Engineer: The target is an HTH luxR-type domain-containing protein from Actinomycetes: MTQPSGEVPGGAAAAWRSRFVSLFDRAPVALAISDAYGLILGANPAFASAWQLQPGKLEGRRLLDILTPTNDRQLRRLDEALRSRRRSRYPVEVSWQVRGAARHGRVTVEPVSDPQDDVPRLLVSLTEEPGAGRSEQPPEDPADGLGPQEARILPLVAAGASGAAIAREVGLTVDGVNYHVTRLCRRLGVPNRPALVARAYVLGLLDPTAWPPRAAAAGPERP

The starting design is a 63-residue minibinder: DYPDFYIELMAKIFKLVAEAAGDDDDEDDKADFFRKFFRDNVGRFDEEAAEALMEMFDEYMDQ

Predicted complex (target, then binder):
Amino acid sequence: MTQPSGEVPGGAAAAWRSRFVSLFDRAPVALAISDAYGLILGANPAFASAWQLQPGKLEGRRLLDILTPTNDRQLRRLDEALRSRRRSRYPVEVSWQVRGAARHGRVTVEPVSDPQDDVPRLLVSLTEEPGAGRSEQPPEDPADGLGPQEARILPLVAAGASGAAIAREVGLTVDGVNYHVTRLCRRLGVPNRPALVARAYVLGLLDPTAWPPRAAAAGPERP
Amino acid sequence: DYPDFYIELMAKIFKLVAEAAGDDDDEDDKADFFRKFFRDNVGRFDEEAAEALMEMFDEYMDQ
């Protein structure tokens, strides 16, 4: 996130940095910090989840390598504002890809001053826009099968297991289970768990002859 | 100084959280997030820092 000093830092600054890191990592909004040129210095879990990645996988990547601005006027306005050292908040409409599916949203970019650095850092937030481009964003082919964790989670959801029971069984936190269930709902185009289970049976992801529920053959064959 | 930078960042994050909360549960939801965050992390703040930060949040939330 921030550059570590090799020296003994001032006690007040280190304490506030720790508090910031705790807030940043727990905030329920997608956030990243970058340098003035878009090199990602840190991203919180909500931001990284937009690519289905762990936050550490985004550090060192550039914002323009993972997000595609879709409104040239907004991008030019932001670029000019940064060169002119303006400090307002600037929206930029963006798209990005996750497993071949296009996603759309808006980032807000806000320069923040670091008193030890002449060049500002950027606080970036991401909001995904609902309903964008469903005809342009084919869902991942459901017949591709489930990822390893989803293959373990989906049968347990179908069996009616609680989030806590699923988390314990598969070795995740409850939040990790909720992340995967939400992603499965999105991938299969359904709004909730009962619909997810029903859709999974329709698509042949669950064996309709088995109780307790189990996945159909791992990695169903593509036509 | 370093403390002012991180305090500014935290204030900006709180504003973004407040804006994202929308109209679901208005002021109570965003206040609850901020209060829960500090209560869950009480061992990481000394008493004076926690009080100062809470005063900042209250002031910022009134904007």

Where do they meet?

Analyst: The binder's first helix lies across a hydrophobic patch formed by the target's helical Trp16, Phe20 and Leu23 and strand residues Leu31, Val112 and Leu123. The target's Arg89 and Glu110 add charge at the edge. All structures and binding changes here are computed, and none is confirmed by measurement.

Engineer: The first round changes the binder's Ala21 to Tyr. What happens?

Analyst: Predicted binding is stronger. Ala21, in the first helix, has no stable contact, and tyrosine only grazes the target's Pro28. New contacts elsewhere, including the binder's Leu9 against the target's Ile33, suggest an indirect benefit. Tyr21 enters the working design.

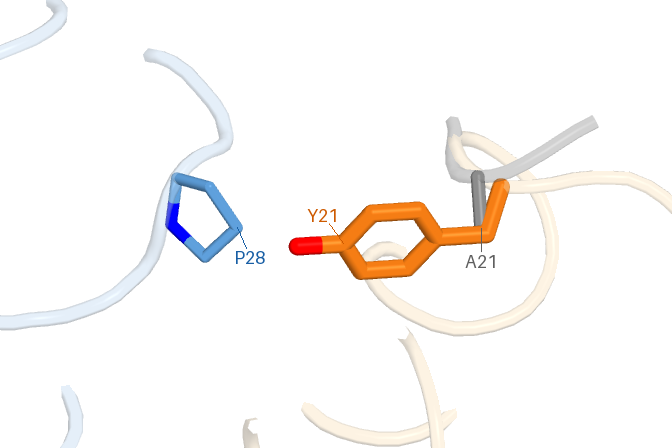
Ala21 to Tyr beside the target's Pro28, with the old side chain gray, the new one orange and target residues blue. In every panel, a dashed line is a polar contact in that particular model; some don't hold up in repeat predictions, and the text doesn't count them.

Engineer: What about Phe5 to Trp, Phe33 to Arg and Arg44 to Leu together?

Analyst: The modelled interaction gets weaker, and the binder shifts. Position 5 trades the target's Val112 and Arg121 for the loop from Ser113 to Pro115. Arg33 loses phenylalanine's hydrophobic packing against the target's Leu23 and Pro28, while Leu44 gives up a hydrogen bond to its Ser18. Any could contribute, and none is kept.

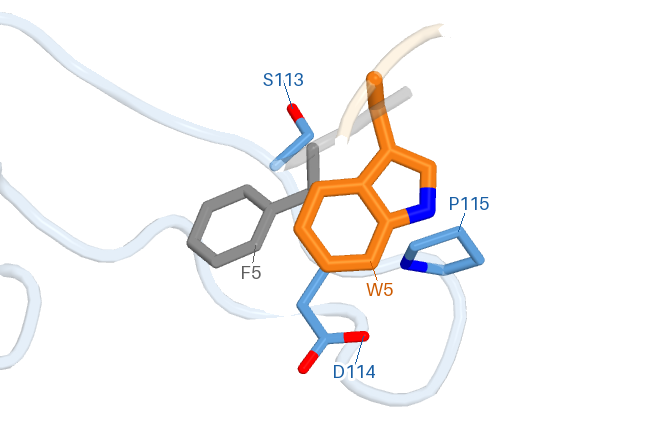
Phe5 to Trp near the target's Ser113, Asp114 and Pro115, with the old binder overlaid on the new pose.

Engineer: And Leu16 to Ile, in the first helix?

Analyst: Predicted binding is about the same. Isoleucine retains the target's Leu123 and Ser125 and adds Val29 and Leu31 as the pose moves. Either hydrophobic shape seems to fit, and leucine stays.

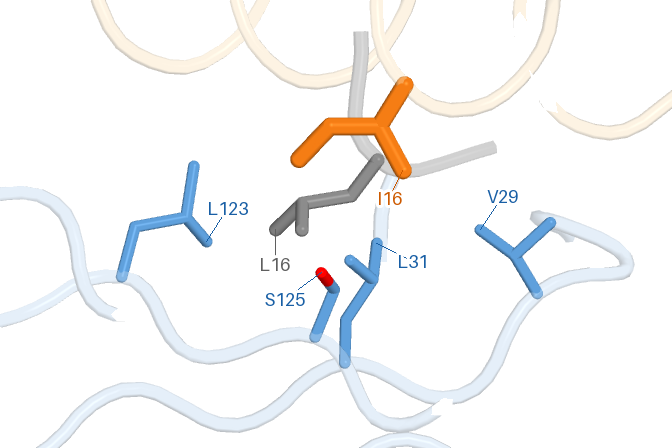
Leu16 to Ile with the target's Val29, Leu31, Leu123 and Ser125.

Engineer: How do Tyr2 to Leu and Ala50 to Met fare?

Analyst: They bring a predicted gain, and both are kept. At the start of the first helix, Tyr2 only brushes the target's Ala13, whereas leucine settles against Ala13 and Pro115. Position 50 has no steady target contact either way. Leucine's nonpolar fit is a plausible cause, but the pair is not separated.

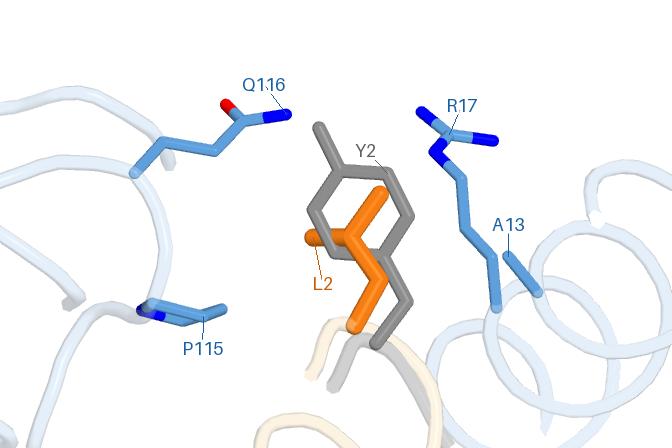
Tyr2 to Leu among the target's Ala13, Arg17, Pro115 and Gln116.

Engineer: What does Lys15 to Arg do?

Analyst: The prediction hardly moves. Lysine just reaches the target's Arg89, and arginine puts its positive charge close to that same residue. Neither complements it, and Lys15 remains.

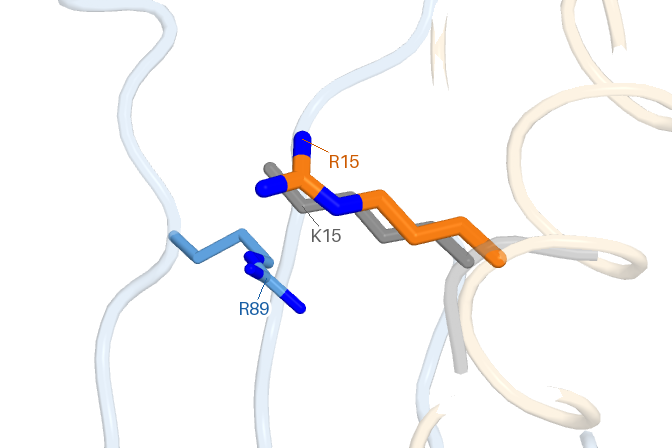
Lys15 to Arg beside the target's Arg89.

Engineer: Suppose we change Glu19 to Lys and Phe37 to Pro?

Analyst: That is expected to be a much weaker binder, and both are discarded. Glu19 forms a salt bridge with the target's Arg89, and Phe37 rests on its Ser22 and Leu23. The variant cannot be placed reliably, so its contacts are unknown. Charge reversal could repel Arg89, and proline could disrupt the second helix.

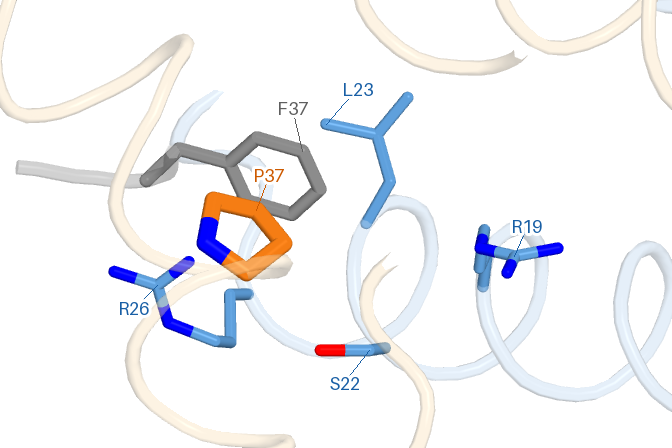
Phe37 to Pro with the target's Arg19, Ser22, Leu23 and Arg26.

Engineer: What follows from Pro3 to Glu?

Analyst: There is no clear predicted gain or loss. Both lie against the target's Ala12, Ala13 and Trp16, so this spot seems not to require proline's ring. Pro3 stays.

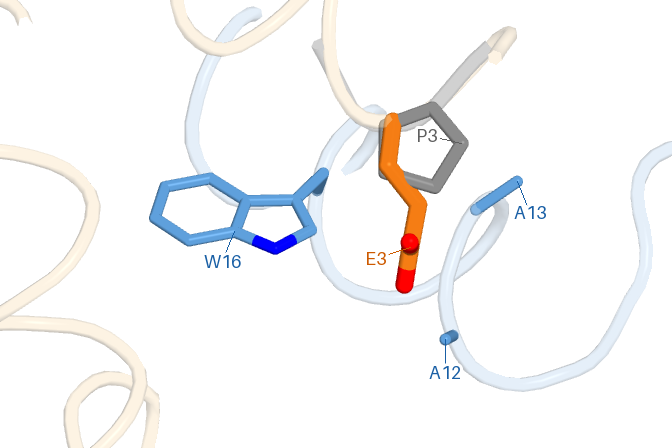
Pro3 to Glu near the target's Ala12, Ala13 and Trp16.

Engineer: The next round combines Leu16 to Tyr, Phe38 to Met and Asp46 to Asn. How does it do?

Analyst: The modelled interaction gets stronger, and all three are adopted. Tyrosine preserves leucine's packing on the target's Arg89, Leu123 and Ser125, adds Thr108, and hydrogen bonds to Arg89 and Glu110. Position 38 stays off the interface, while Asn46, in a loop, skims the target's Glu7 and Arg19. This round cannot assign the credit.

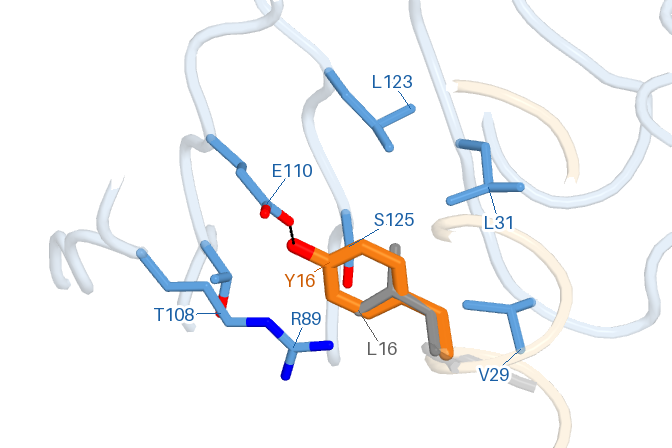
Leu16 to Tyr with the target's Arg89, Thr108, Glu110, Leu123 and Ser125.

Engineer: And Ala49 to Asn, in the third helix?

Analyst: Predicted binding is weaker, so alanine stays. Both touch the target's Trp16, and the contacts alone do not explain the loss. A larger, polar side chain may sit poorly against that ring.

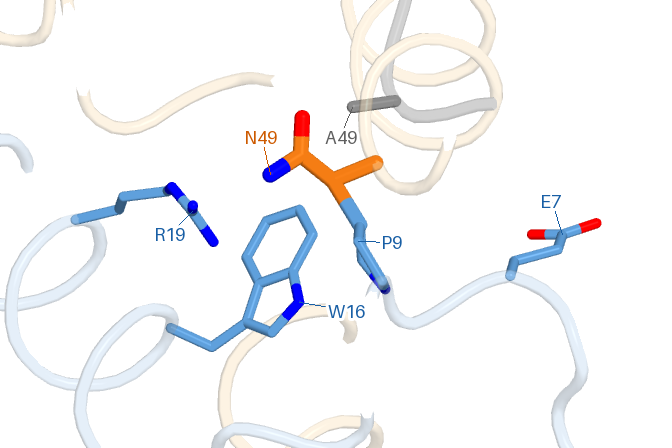
Ala49 to Asn near the target's Trp16 and Arg19.

Engineer: What about Ile13 to Val?

Analyst: Expected binding is essentially unchanged. In the middle of the patch, valine holds the target's Leu23 and Leu31 but loses Phe20, Phe24 and Leu123. The binder's Tyr16 now reaches the target's Leu31, perhaps compensating. Ile13 is retained.

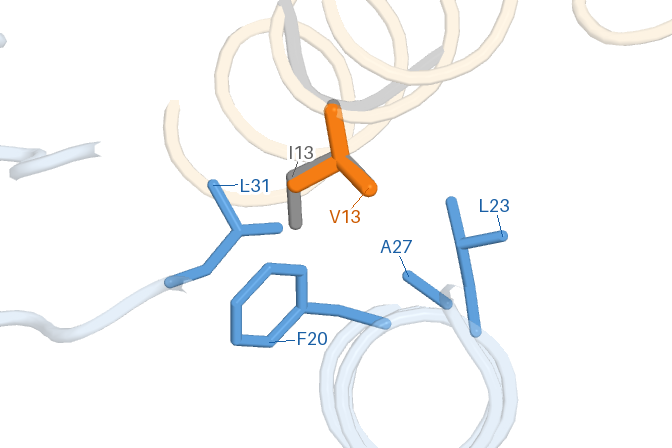
Ile13 to Val with the target's Phe20, Leu23, Ala27 and Leu31.

Engineer: How about Phe5 to Tyr with Tyr16 to Arg?

Analyst: Predicted binding stays level, and neither is kept. Tyr5 hydrogen bonds to the target's Arg121 but leaves Ser113 and Pro115. Arg16 forms a salt bridge with the target's Glu110 and hydrogen bonds to Ser125 and the Thr108 backbone, yet sits near the positive Arg89. These effects may cancel.

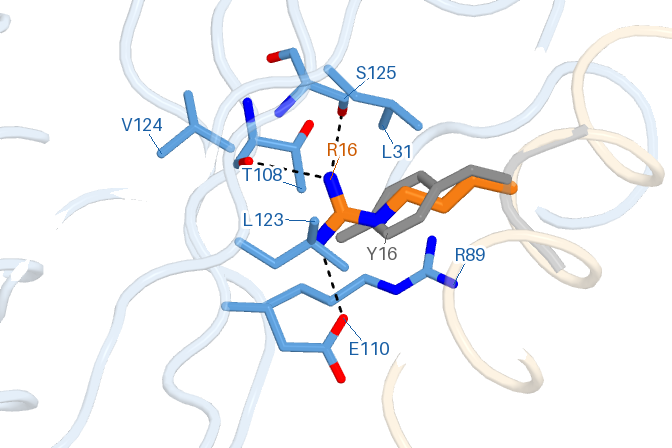
Tyr16 to Arg among the target's Arg89, Thr108, Glu110, Leu123 and Ser125.

Engineer: And changing Tyr16 to Leu alone?

Analyst: The modelled interaction is about as strong as before. Leucine loses the hydrogen bonds and the target's Thr108 but still covers Arg89, Leu123 and Ser125. Those bonds therefore seem dispensable, and tyrosine cannot be credited with the earlier gain on its own. It stays in the working design.

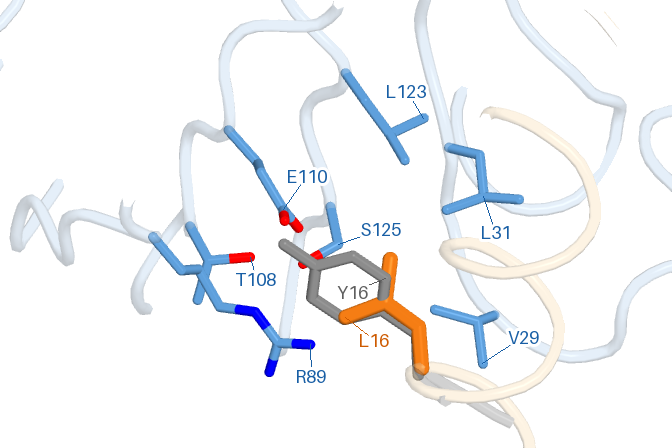
Tyr16 to Leu with the target's Arg89, Glu110, Leu123 and Ser125.

Engineer: What does Phe45 to Leu give?

Analyst: A predicted gain, which is carried forward. Both side chains reach from a binder loop to the target's Arg19, so no new contact accounts for it. The smaller, more flexible leucine may fit arginine's long chain better.

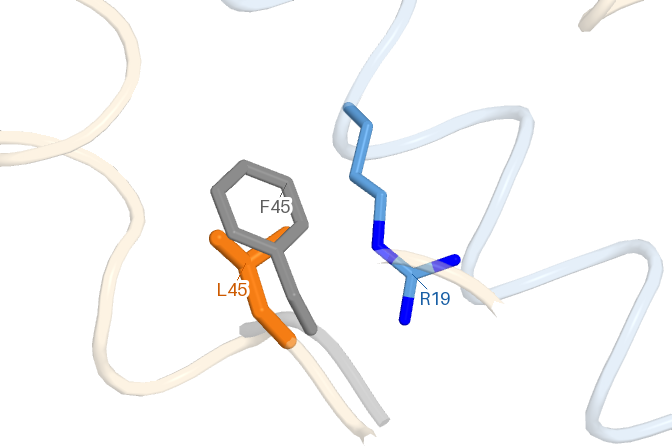
Phe45 to Leu beside the target's Arg19.

Engineer: What of Asp1 to Ser, Ile13 to Thr and Val42 to Pro?

Analyst: The predicted loss is large, and all are dropped. Position 1 still grazes the target's Pro115, and loop position 42 makes no steady contact. Thr13 keeps the target's Leu23 and Leu31 but loses Phe20 and Phe24, while the binder's Leu2, Lys12 and Phe33 each lose a contact. Polarity in the patch or a distorted loop could be responsible.

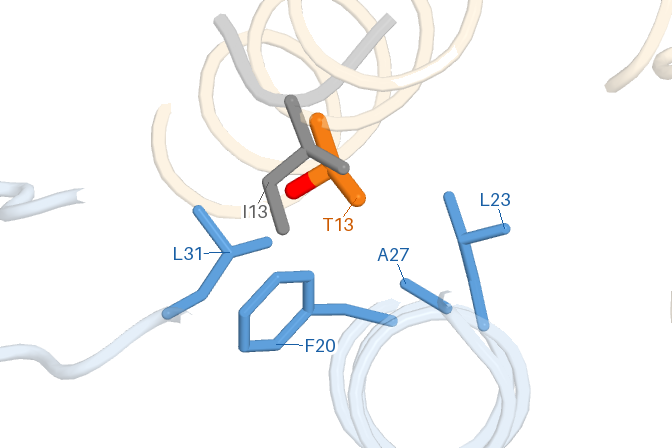
Ile13 to Thr with the target's Phe20, Leu23, Ala27 and Leu31.

Engineer: And Ile13 to Thr paired with Val17 to Ile?

Analyst: Predicted binding is comparable to the working design's, and neither is adopted. Threonine loses the same aromatic contacts, while Ile17 adds the target's Ala27 to valine's Pro28 contact. Unless Ile17 compensates, the previous loss probably involves Pro42 or Ser1.

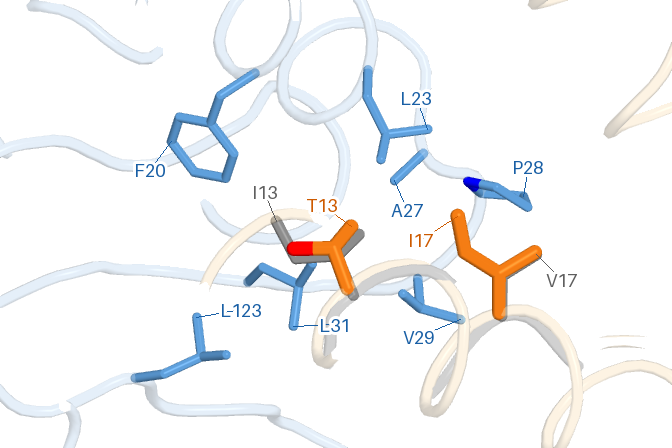
Ile13 to Thr and Val17 to Ile near the target's Phe20, Leu23, Ala27, Pro28 and Leu31.

Engineer: What happens with Phe5 to Asn and Phe14 to Tyr?

Analyst: Predicted binding is far weaker, with no dependable pose, and neither is kept. Phe5 covers the target's Val112 through Pro115, and Phe14 meets its Leu23. Asparagine removes a broad nonpolar surface, and tyrosine may bury a hydroxyl, but their effects cannot be separated.

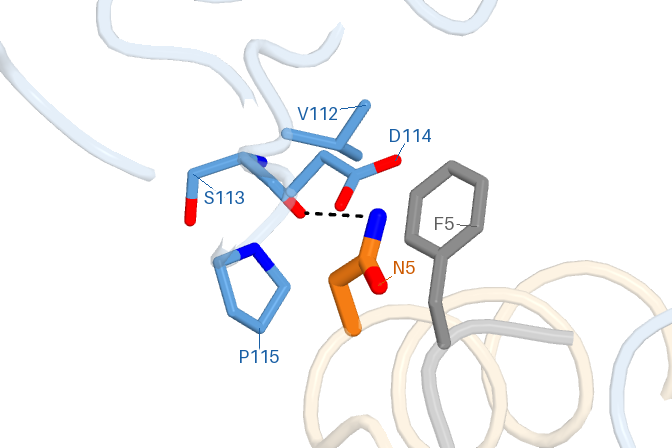
Phe5 to Asn with the target's Val112, Ser113, Asp114 and Pro115.

Engineer: Which design comes out best overall?

Analyst: The one carrying Leu2, Tyr16, Tyr21, Met38, Leu45, Asn46 and Met50 is expected to be a much stronger binder than the start, with a confidently modelled interface: DLPDFYIELMAKIFKYVAEAYGDDDDEDDKADFFRKFMRDNVGRLNEEAMEALMEMFDEYMDQ

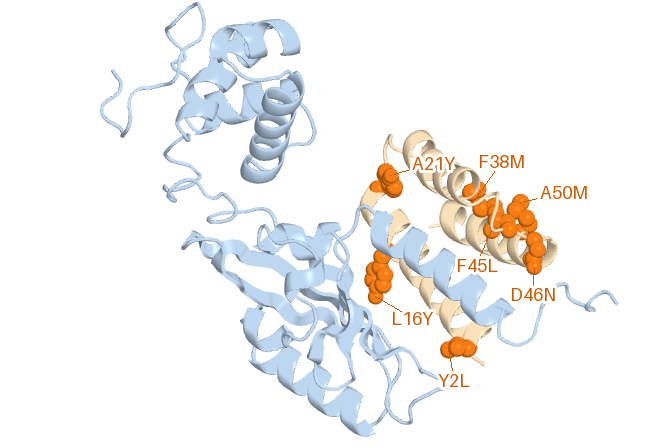
The final complex, with the target pale blue, the binder pale orange and side chains that differ from the start as orange spheres.

Engineer: So what does this target want from a binder?

Analyst: The predictions favor broad hydrophobic coverage. The binder's Tyr6, Leu9, Met10 and Ile13 cover the target's patch around Phe20, with Phe14, Phe33 and Phe37 against its Leu23, though several of these are never varied. Favored designs have an aromatic at position 5, leucine at 2 and 45, and a small alanine at 49. Position 21 prefers tyrosine to alanine, while 13 and 16 allow some variety.

At the edge, the binder's Lys12 and Glu19 pair with the target's Glu110 and Arg89, but extra hydrogen bonds do not guarantee a predicted gain. Avoid asparagine at 49. With less certainty, since these changes come in groups, avoid replacing Phe5 or Phe33 with nonaromatic polar residues, reversing the charge at 19, or putting proline at 37 or 42.